A phenylalanine on one of the target's helices was the most distinctive residue of this site, which also included an acidic stretch of strands and a small hydrophobic patch around a proline. The target was a polymerase nucleotidyl transferase domain-containing protein from Bacteroidota, and the binder a 91-residue minibinder. All structures and outcomes here were computed, so every judgment about binding is a prediction rather than a measurement.

Target sequence: MDKSEALRISKGYLQRVRNSDLEFSEAWLFGSFAKGNQHDNSDIDLAIVLNSNTNHTFETEVKLMVIRKGEETIIEPHAFTKEEFDFRVPIVGQILKYGIKIEI

Starting binder: NKKMDRKLDGLEAFLKKAFERVLKLKNERDRELAVRMYKEVMSALSEARKAYAKWVESGTEEDKDRFDEKYDVLFNLAKEFKRILLEKMQQ

Here is the predicted structure of the unmutated complex.
Amino acid sequence: MDKSEALRISKGYLQRVRNSDLEFSEAWLFGSFAKGNQHDNSDIDLAIVLNSNTNHTFETEVKLMVIRKGEETIIEPHAFTKEEFDFRVPIVGQILKYGIKIEI
Amino acid sequence: NKKMDRKLDGLEAFLKKAFERVLKLKNERDRELAVRMYKEVMSALSEARKAYAKWVESGTEEDKDRFDEKYDVLFNLAKEFKRILLEKMQQ
Repeated sequence: MDKSEALRISKGYLQRVRNSDLEFSEAWLFGSFAKGNQHDNSDIDLAIVLNSNTNHTFETEVKLMVIRKGEETIIEPHAFTKEEFDFRVPIVGQILKYGIKIEI
Repeated sequence: NKKMDRKLDGLEAFLKKAFERVLKLKNERDRELAVRMYKEVMSALSEARKAYAKWVESGTEEDKDRFDEKYDVLFNLAKEFKRILLEKMQQ
């Protein structure tokens, strides 16, 4: 699987998330697929920036995992609030620098 | 910076909530693994807090780099703990 396939799978998954009660403003592919150093067993790391009023990231992450279907089960979703999605947080700095924003 | 302290507090609350679910895992081996992973994550959180406090005090690039390293360890361990816990909860 390459970056192009990872993006296609991610877009299908994000459409399903949009059709749920979870509202998000941004999504980013990051990790090995974004960097191009993925291997056959790599997860798809996907950052999902939630809209305001979402306070319980654990319950949100449970829902994001349960929504996955079929080939989407290799997606590892990571929820962020808008406040958490700040370049001064080390992982967010990496996402913003090397990640791929997904248009949907 | 107060914003980073709030972010670490939020992660801690998330991990403690997740730990409540670890205690509900019915399979003993899975529960023991998740407890060990939780302890590792909480230790990494403690180390990241210490590195952050030192960076806030000193302001040096060396201490910032140290905090970035500790935060990366914390993030990856939390990621693995979350993945394993959620997979075991679905069984």

The binder used its first and third helices. From helix 1, Phe14, Lys17, Ala18 and Arg21 gathered around target Phe58. From helix 3, Phe67, Tyr71 and Phe75 covered the patch around target Pro90, Lys79 and Lys82 paired with target Asp45 and Glu61, and Leu86 rested on target Met65. Each variant was made from, and compared with, the baseline, meaning the best design up to that point.

## Variant 1: F14R

F14R scored above the starting design and became the baseline. On helix 1, the binder's phenylalanine had leaned against target Phe58. The arginine instead lay along target His56 and Thr57, hydrogen-bonded to the backbone and side chain of His56, and formed a salt bridge with target Glu84. These polar contacts apparently outweighed the loss of both the aromatic contact and a hydrogen bond from binder Lys82 to target His78.

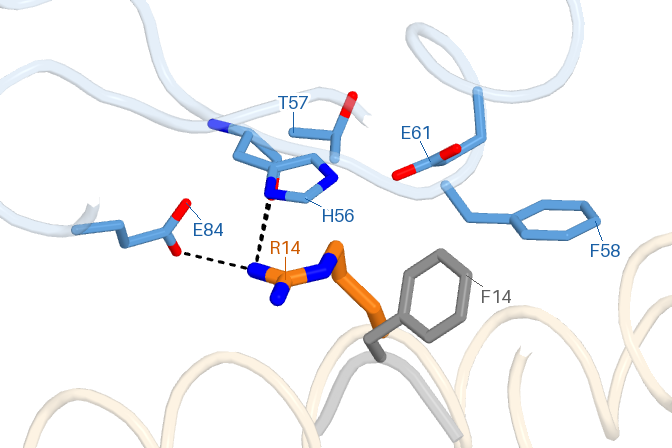
F14R, with the old side chain in gray, the new one in orange, and target His56, Thr57, Phe58, Glu61 and Glu84 in blue. Throughout, dashed lines are the polar contacts of just the one model drawn; only those that persist from model to model count as bonds in the text.

## Variant 2: K79E

K79E scored far below the baseline. The lysine, on helix 3, had paired with target Asp45 and lain against target Glu76 and His78. The variant could not be placed reliably on the target, plausibly because a carboxylate was repelled by the acidic surface that the lysine had complemented.

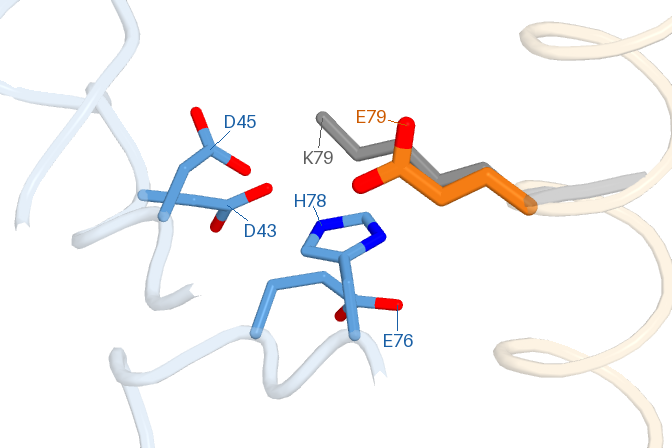
K79E laid onto the earlier design's pose, beside target Asp43, Asp45, Glu76 and His78.

## Variant 3: A18T

With A18T, the design scored far below the baseline. The alanine's methyl group had sat directly against target Phe58, and threonine gave no trustworthy model of the complex. A branched, partly polar side chain probably fitted poorly where the ring came so close to helix 1.

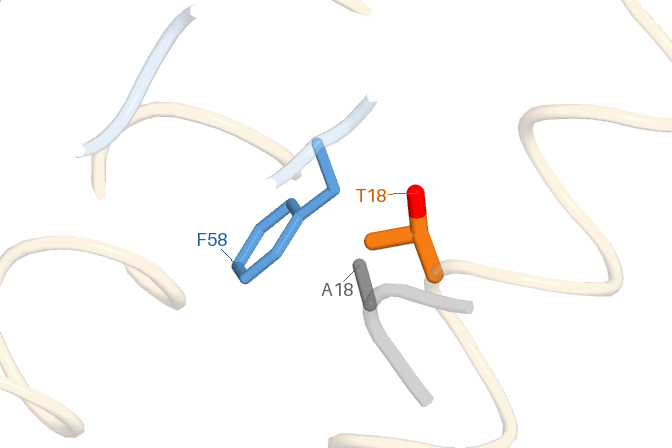
A18T next to target Phe58.

## Variant 4: L86R

The L86R variant scored far below the baseline. Near the end of helix 3, the leucine had touched target Val62 and Met65. No dependable binding arrangement emerged for arginine, whose length and charge were likely a poor match for this hydrophobic face of the target helix.

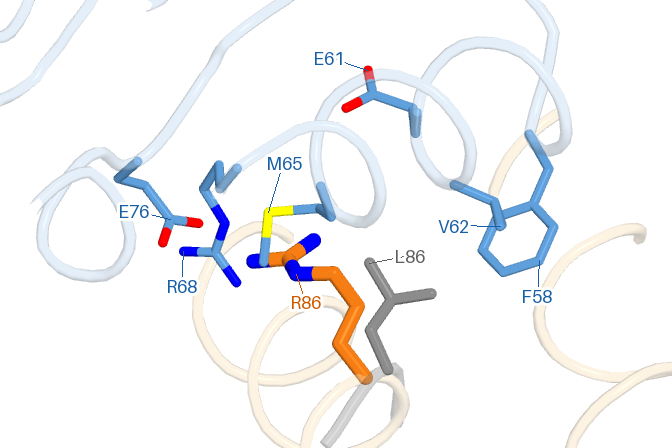
L86R superposed on the earlier design's pose, with target Phe58, Glu61, Val62, Met65, Arg68 and Glu76.

## Variant 5: R83T

R83T scored far below the baseline, in which this helix 3 arginine formed salt bridges with target Asp43 and Glu76. Threonine, short and neutral, could replace neither, and the binder's placement became uncertain. As with K79E, the result suggested that this acidic region favored positive charge opposite it.

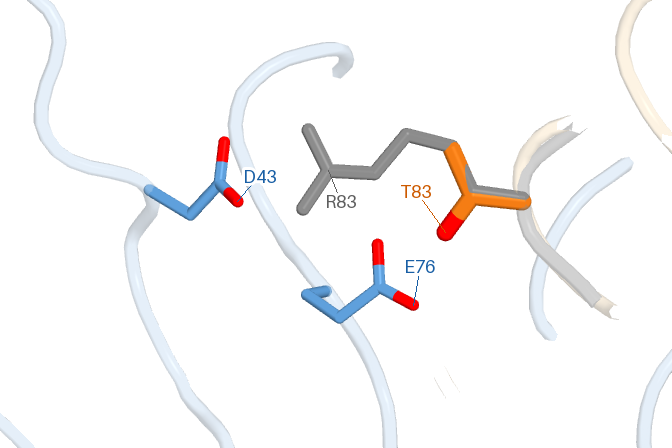
R83T laid onto the earlier design's pose, near target Asp43 and Glu76.

## Variant 6: L86V

L86V scored far above the baseline and was carried forward with F14R. Leucine had touched target Val62 and Met65; valine kept only Met65, while binder Met89 took up the contact with Val62. Binder Arg14 also gained a salt bridge to target Glu61, and binder Arg21 left target Phe58. The smaller hydrophobic side chain may have let the helices settle more comfortably against the target.

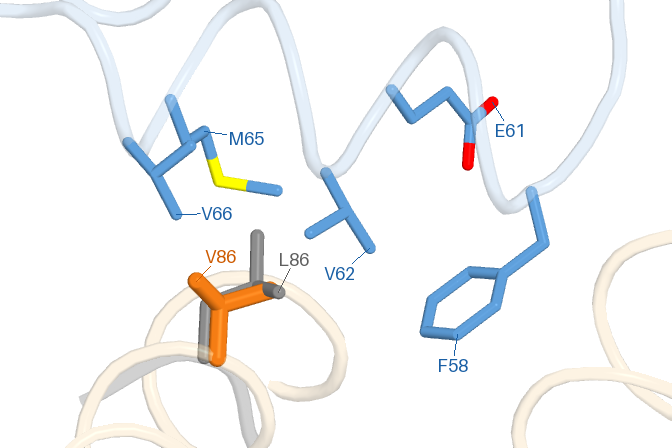
L86V among target Phe58, Glu61, Val62, Met65 and Val66.

## Variant 7: D68L

D68L scored far below the new baseline. The aspartate on helix 3 had touched target Pro90, and the leucine variant yielded no reliable complex. Leucine would ordinarily suit a proline ring, so the contacts did not explain the loss.

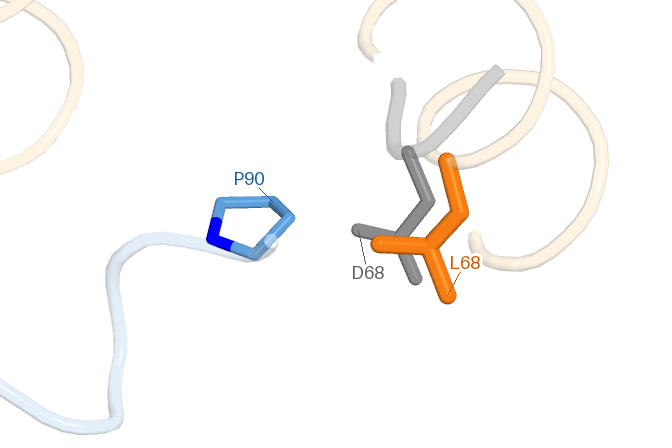
D68L beside target Pro90.

## Variant 8: R6Y

R6Y scored about level with the baseline and was not kept. The arginine, early in helix 1, had formed a salt bridge with target Glu83, whereas tyrosine found no lasting partner. Binder Glu80 also came near the similarly charged target Asp43. The salt bridge appeared to contribute little.

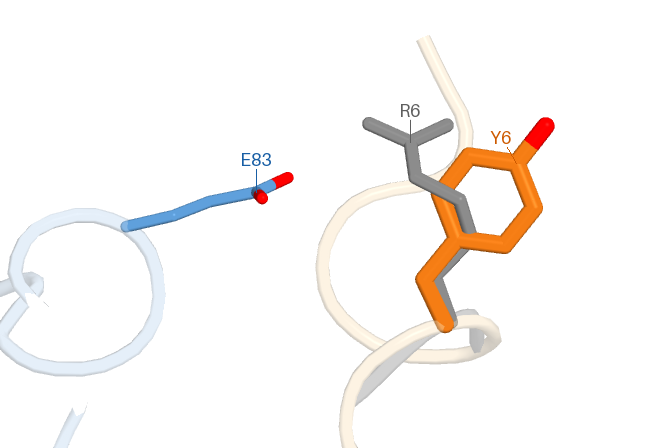
R6Y near target Glu83.

## Variant 9: R14W

The R14W substitution scored far below the baseline. Tryptophan lay against target Phe58 and Glu61, giving up the arginine's contacts with target His56 and Thr57 and its salt bridges to Glu61 and Glu84. New salt bridges from binder Lys3 to target Asp86 and from binder Lys7 to target Glu84 did not compensate. A large ring seemed a poor exchange for that polar network.

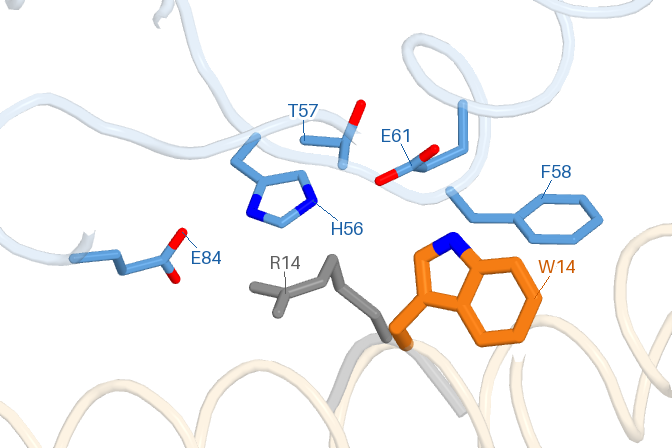
R14W with target His56, Thr57, Phe58, Glu61 and Glu84.

## Variant 10: Y71F

Y71F scored far below the baseline. This helix 3 tyrosine had spread across target Val89, Pro90 and Ile91, and removing just its hydroxyl left the binding mode unresolved. No hydrogen bond to the target had been seen for that group, so the contacts left its importance unexplained.

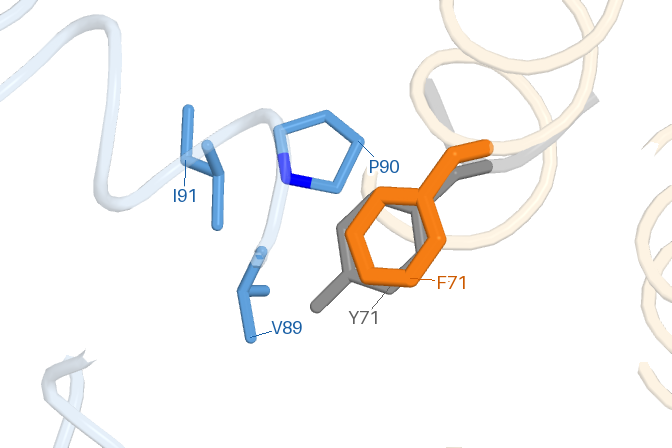
Y71F beside target Val89, Pro90 and Ile91.

## Variant 11: R14H

With R14H, the binder scored far below the baseline. Histidine touched target His56, Phe58 and Glu61, and hydrogen-bonded to Glu61 and the Phe58 backbone, but the arginine's salt bridges were gone. Other helix 1 contacts shifted too: binder Arg21 paired with target Glu59, and binder Arg6 lost target Glu83. Hydrogen bonds from a shorter, mostly neutral side chain apparently could not replace arginine's reach and charge.

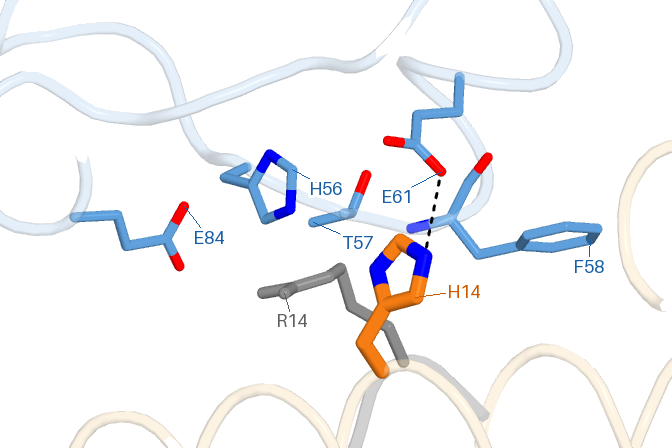
R14H among target His56, Thr57, Phe58, Glu61 and Glu84.

## Variant 12: R6N

R6N scored much the same as the baseline, which stayed in place. Asparagine made no persistent contact with the target, so the salt bridge to target Glu83 again disappeared at no evident cost. Exposed ion pairs often add little, because water solvates the separated charges well.

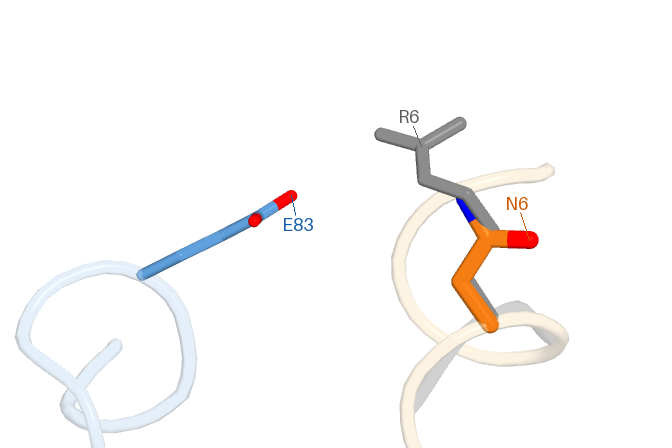
R6N near target Glu83.

## Variant 13: E62A

E62A scored on a par with the baseline and was set aside. Neither glutamate nor alanine at this early helix 3 position engaged the target consistently, which fitted the lack of change.

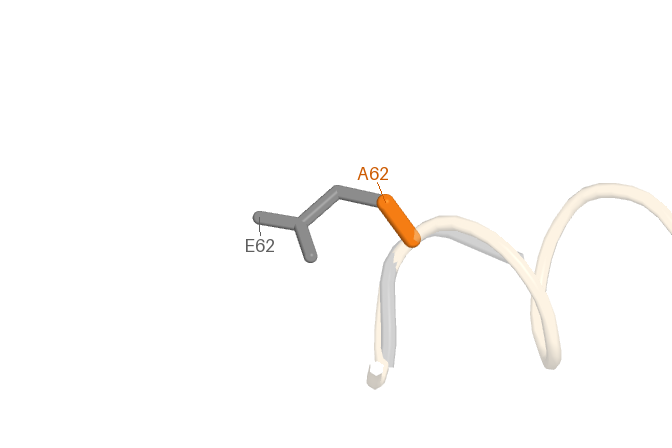
E62A, with no target residue close enough to be drawn.

## Variant 14: K7Y

K7Y scored above the baseline and was carried forward with F14R+L86V. The helix 1 lysine had touched target Glu84 and Val89 and paired with target Asp86; tyrosine kept the Glu84 and Val89 contacts without the salt bridge. Binder Lys3, Met4 and Arg21 gained contacts with target Asp86, Pro90 and Phe58, respectively, while binder Arg14 lost its bridge to target Glu61 and binder Asp68 left Pro90. A ring may have covered this target loop better than a flexible chain, though the wider adjustments could also have contributed.

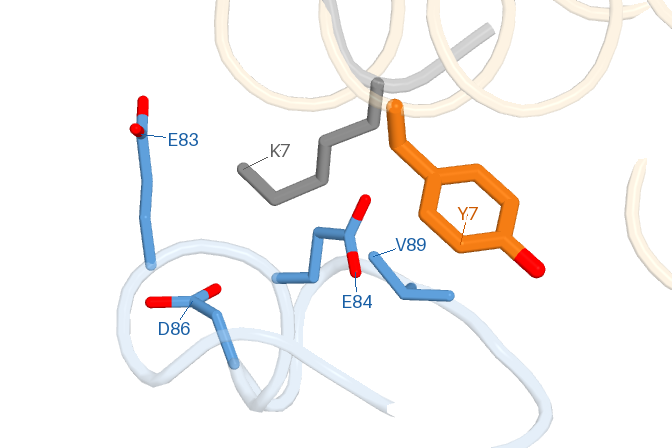
K7Y beside target Glu83, Glu84, Asp86 and Val89.

## Variant 15: Y7F

Y7F scored about even with the new baseline, so tyrosine stayed. Phenylalanine held the contacts with target Glu84 and Val89 and added target Phe80, while binder Glu80 no longer sat close to target Asp43. Here the ring seemed sufficient, in contrast to binder position 71, where the same substitution had been costly.

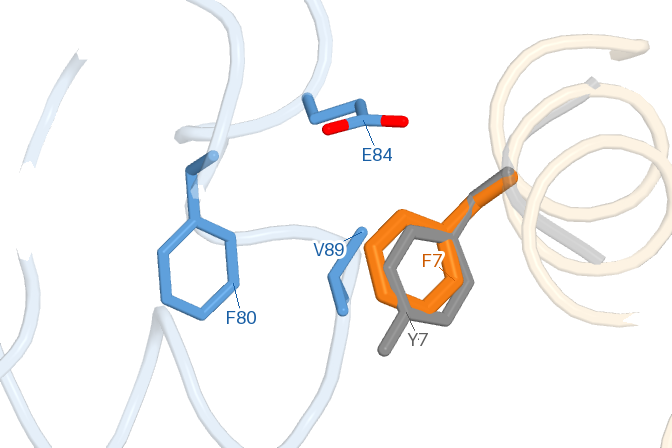
Y7F with target Phe80, Glu84 and Val89.

## Variant 16: K17R

The K17R variant scored level with the baseline and was not adopted. Arginine preserved the lysine's contact with target Phe58 and reached on to form a salt bridge with target Glu59. That extra ion pair brought no predicted benefit.

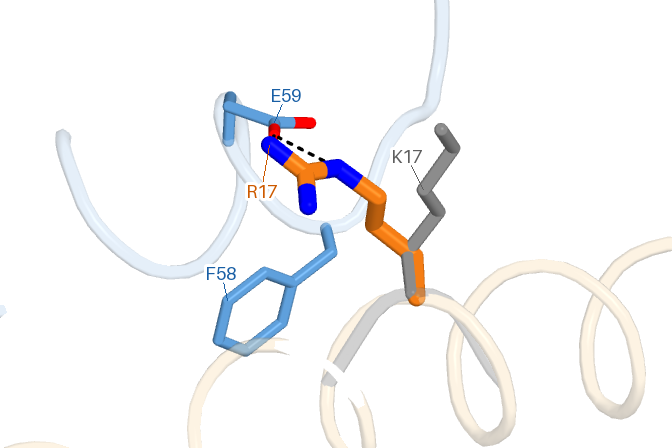
K17R next to target Phe58 and Glu59.

## Variant 17: R21E

R21E scored about the same as the baseline, and arginine was retained. Both side chains leaned on target Phe58 from helix 1. Tolerance of a charge reversal suggested that any useful contact came from the aliphatic part of the side chain.

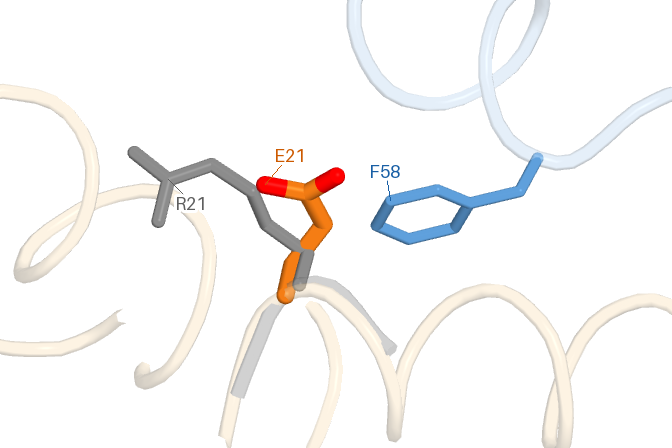
R21E beside target Phe58.

## Variant 18: R14L

R14L scored below the baseline. Leucine fitted against target His56, Thr57 and Phe58 but could make neither the hydrogen bond to His56 nor the salt bridge to target Glu84. Binder Arg21 gained a bridge to target Glu59, and binder Lys17 lost touch with Phe58. Filling the space appeared to do only part of the arginine's job.

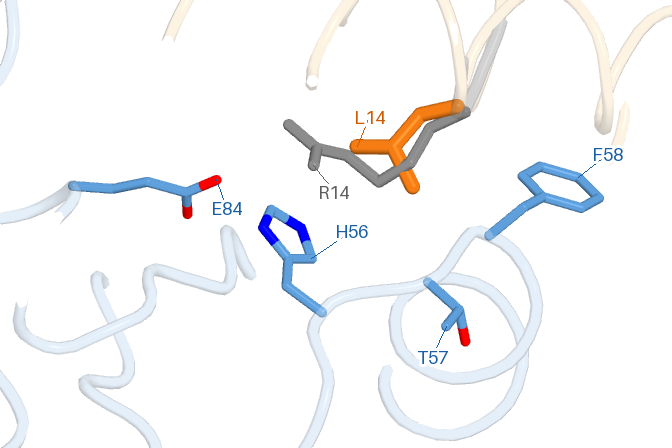
R14L among target His56, Thr57, Phe58 and Glu84.

## Variant 19: R6K

R6K scored alongside the baseline and was not kept. Lysine lay against target Glu83 and preserved the salt bridge. Since tyrosine and asparagine had lost that bridge without penalty, binder position 6 looked broadly tolerant.

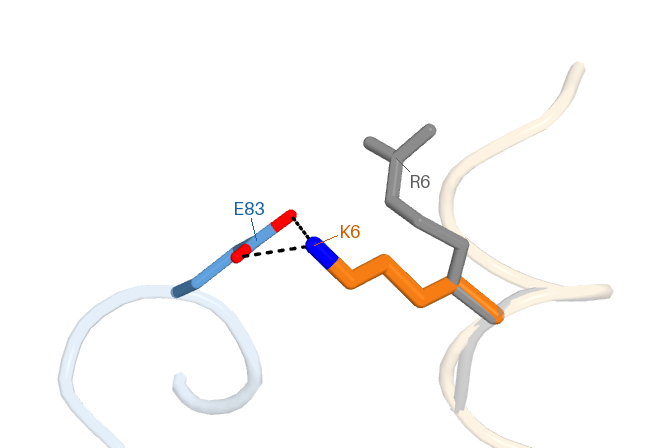
R6K near target Glu83.

## The resulting design

The best design overall was F14R+L86V+K7Y, which scored far above the start and had a confidently predicted interface.

Final binder: NKKMDRYLDGLEARLKKAFERVLKLKNERDRELAVRMYKEVMSALSEARKAYAKWVESGTEEDKDRFDEKYDVLFNLAKEFKRILVEKMQQ

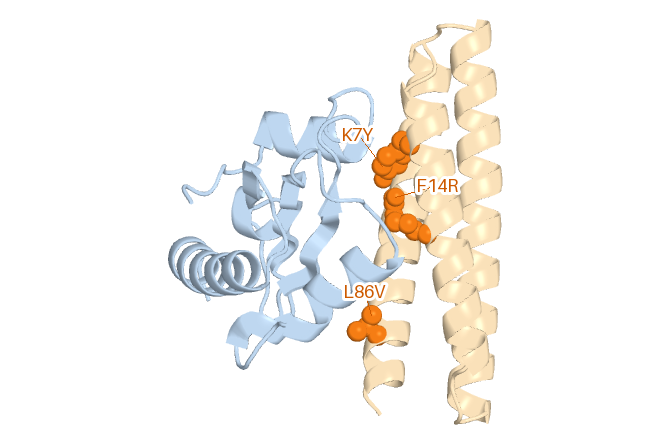
The whole final complex, with the target in pale blue, the binder in pale orange, and the side chains that differ from the start as orange spheres.

## What the predictions favored

On binder helix 1, the predictions favored arginine at position 14, where it reached target His56 and Glu84. Phenylalanine, tryptophan, histidine and leucine all lacked its salt bridge and scored below it. An aromatic ring suited position 7, against target Glu84 and Val89, and alanine was strongly preferred to threonine at position 18, against target Phe58. Binder positions 6, 17 and 21 tolerated the substitutions tried, as did position 62 on helix 3.

Along the rest of helix 3, the models favored Tyr71, hydroxyl included, over the patch around target Pro90, and the basic Lys79 and Arg83 near the target's acidic surface. Arg83 touched only target Met65 in the final model, however, so its role may have gone beyond charge. At binder position 86, opposite Met65, compact hydrophobic valine did best. Binder Phe67, Phe75 and Lys82 also lined the interface but were never varied.

The changes to avoid, by these predictions, were replacing binder Arg14, adding bulk at 18, removing the hydroxyl at 71, reversing the charge at 79, shortening Arg83 to threonine, and placing a long charged side chain at 86. Leucine in place of binder Asp68 was also strongly disfavored, for reasons the contacts did not reveal.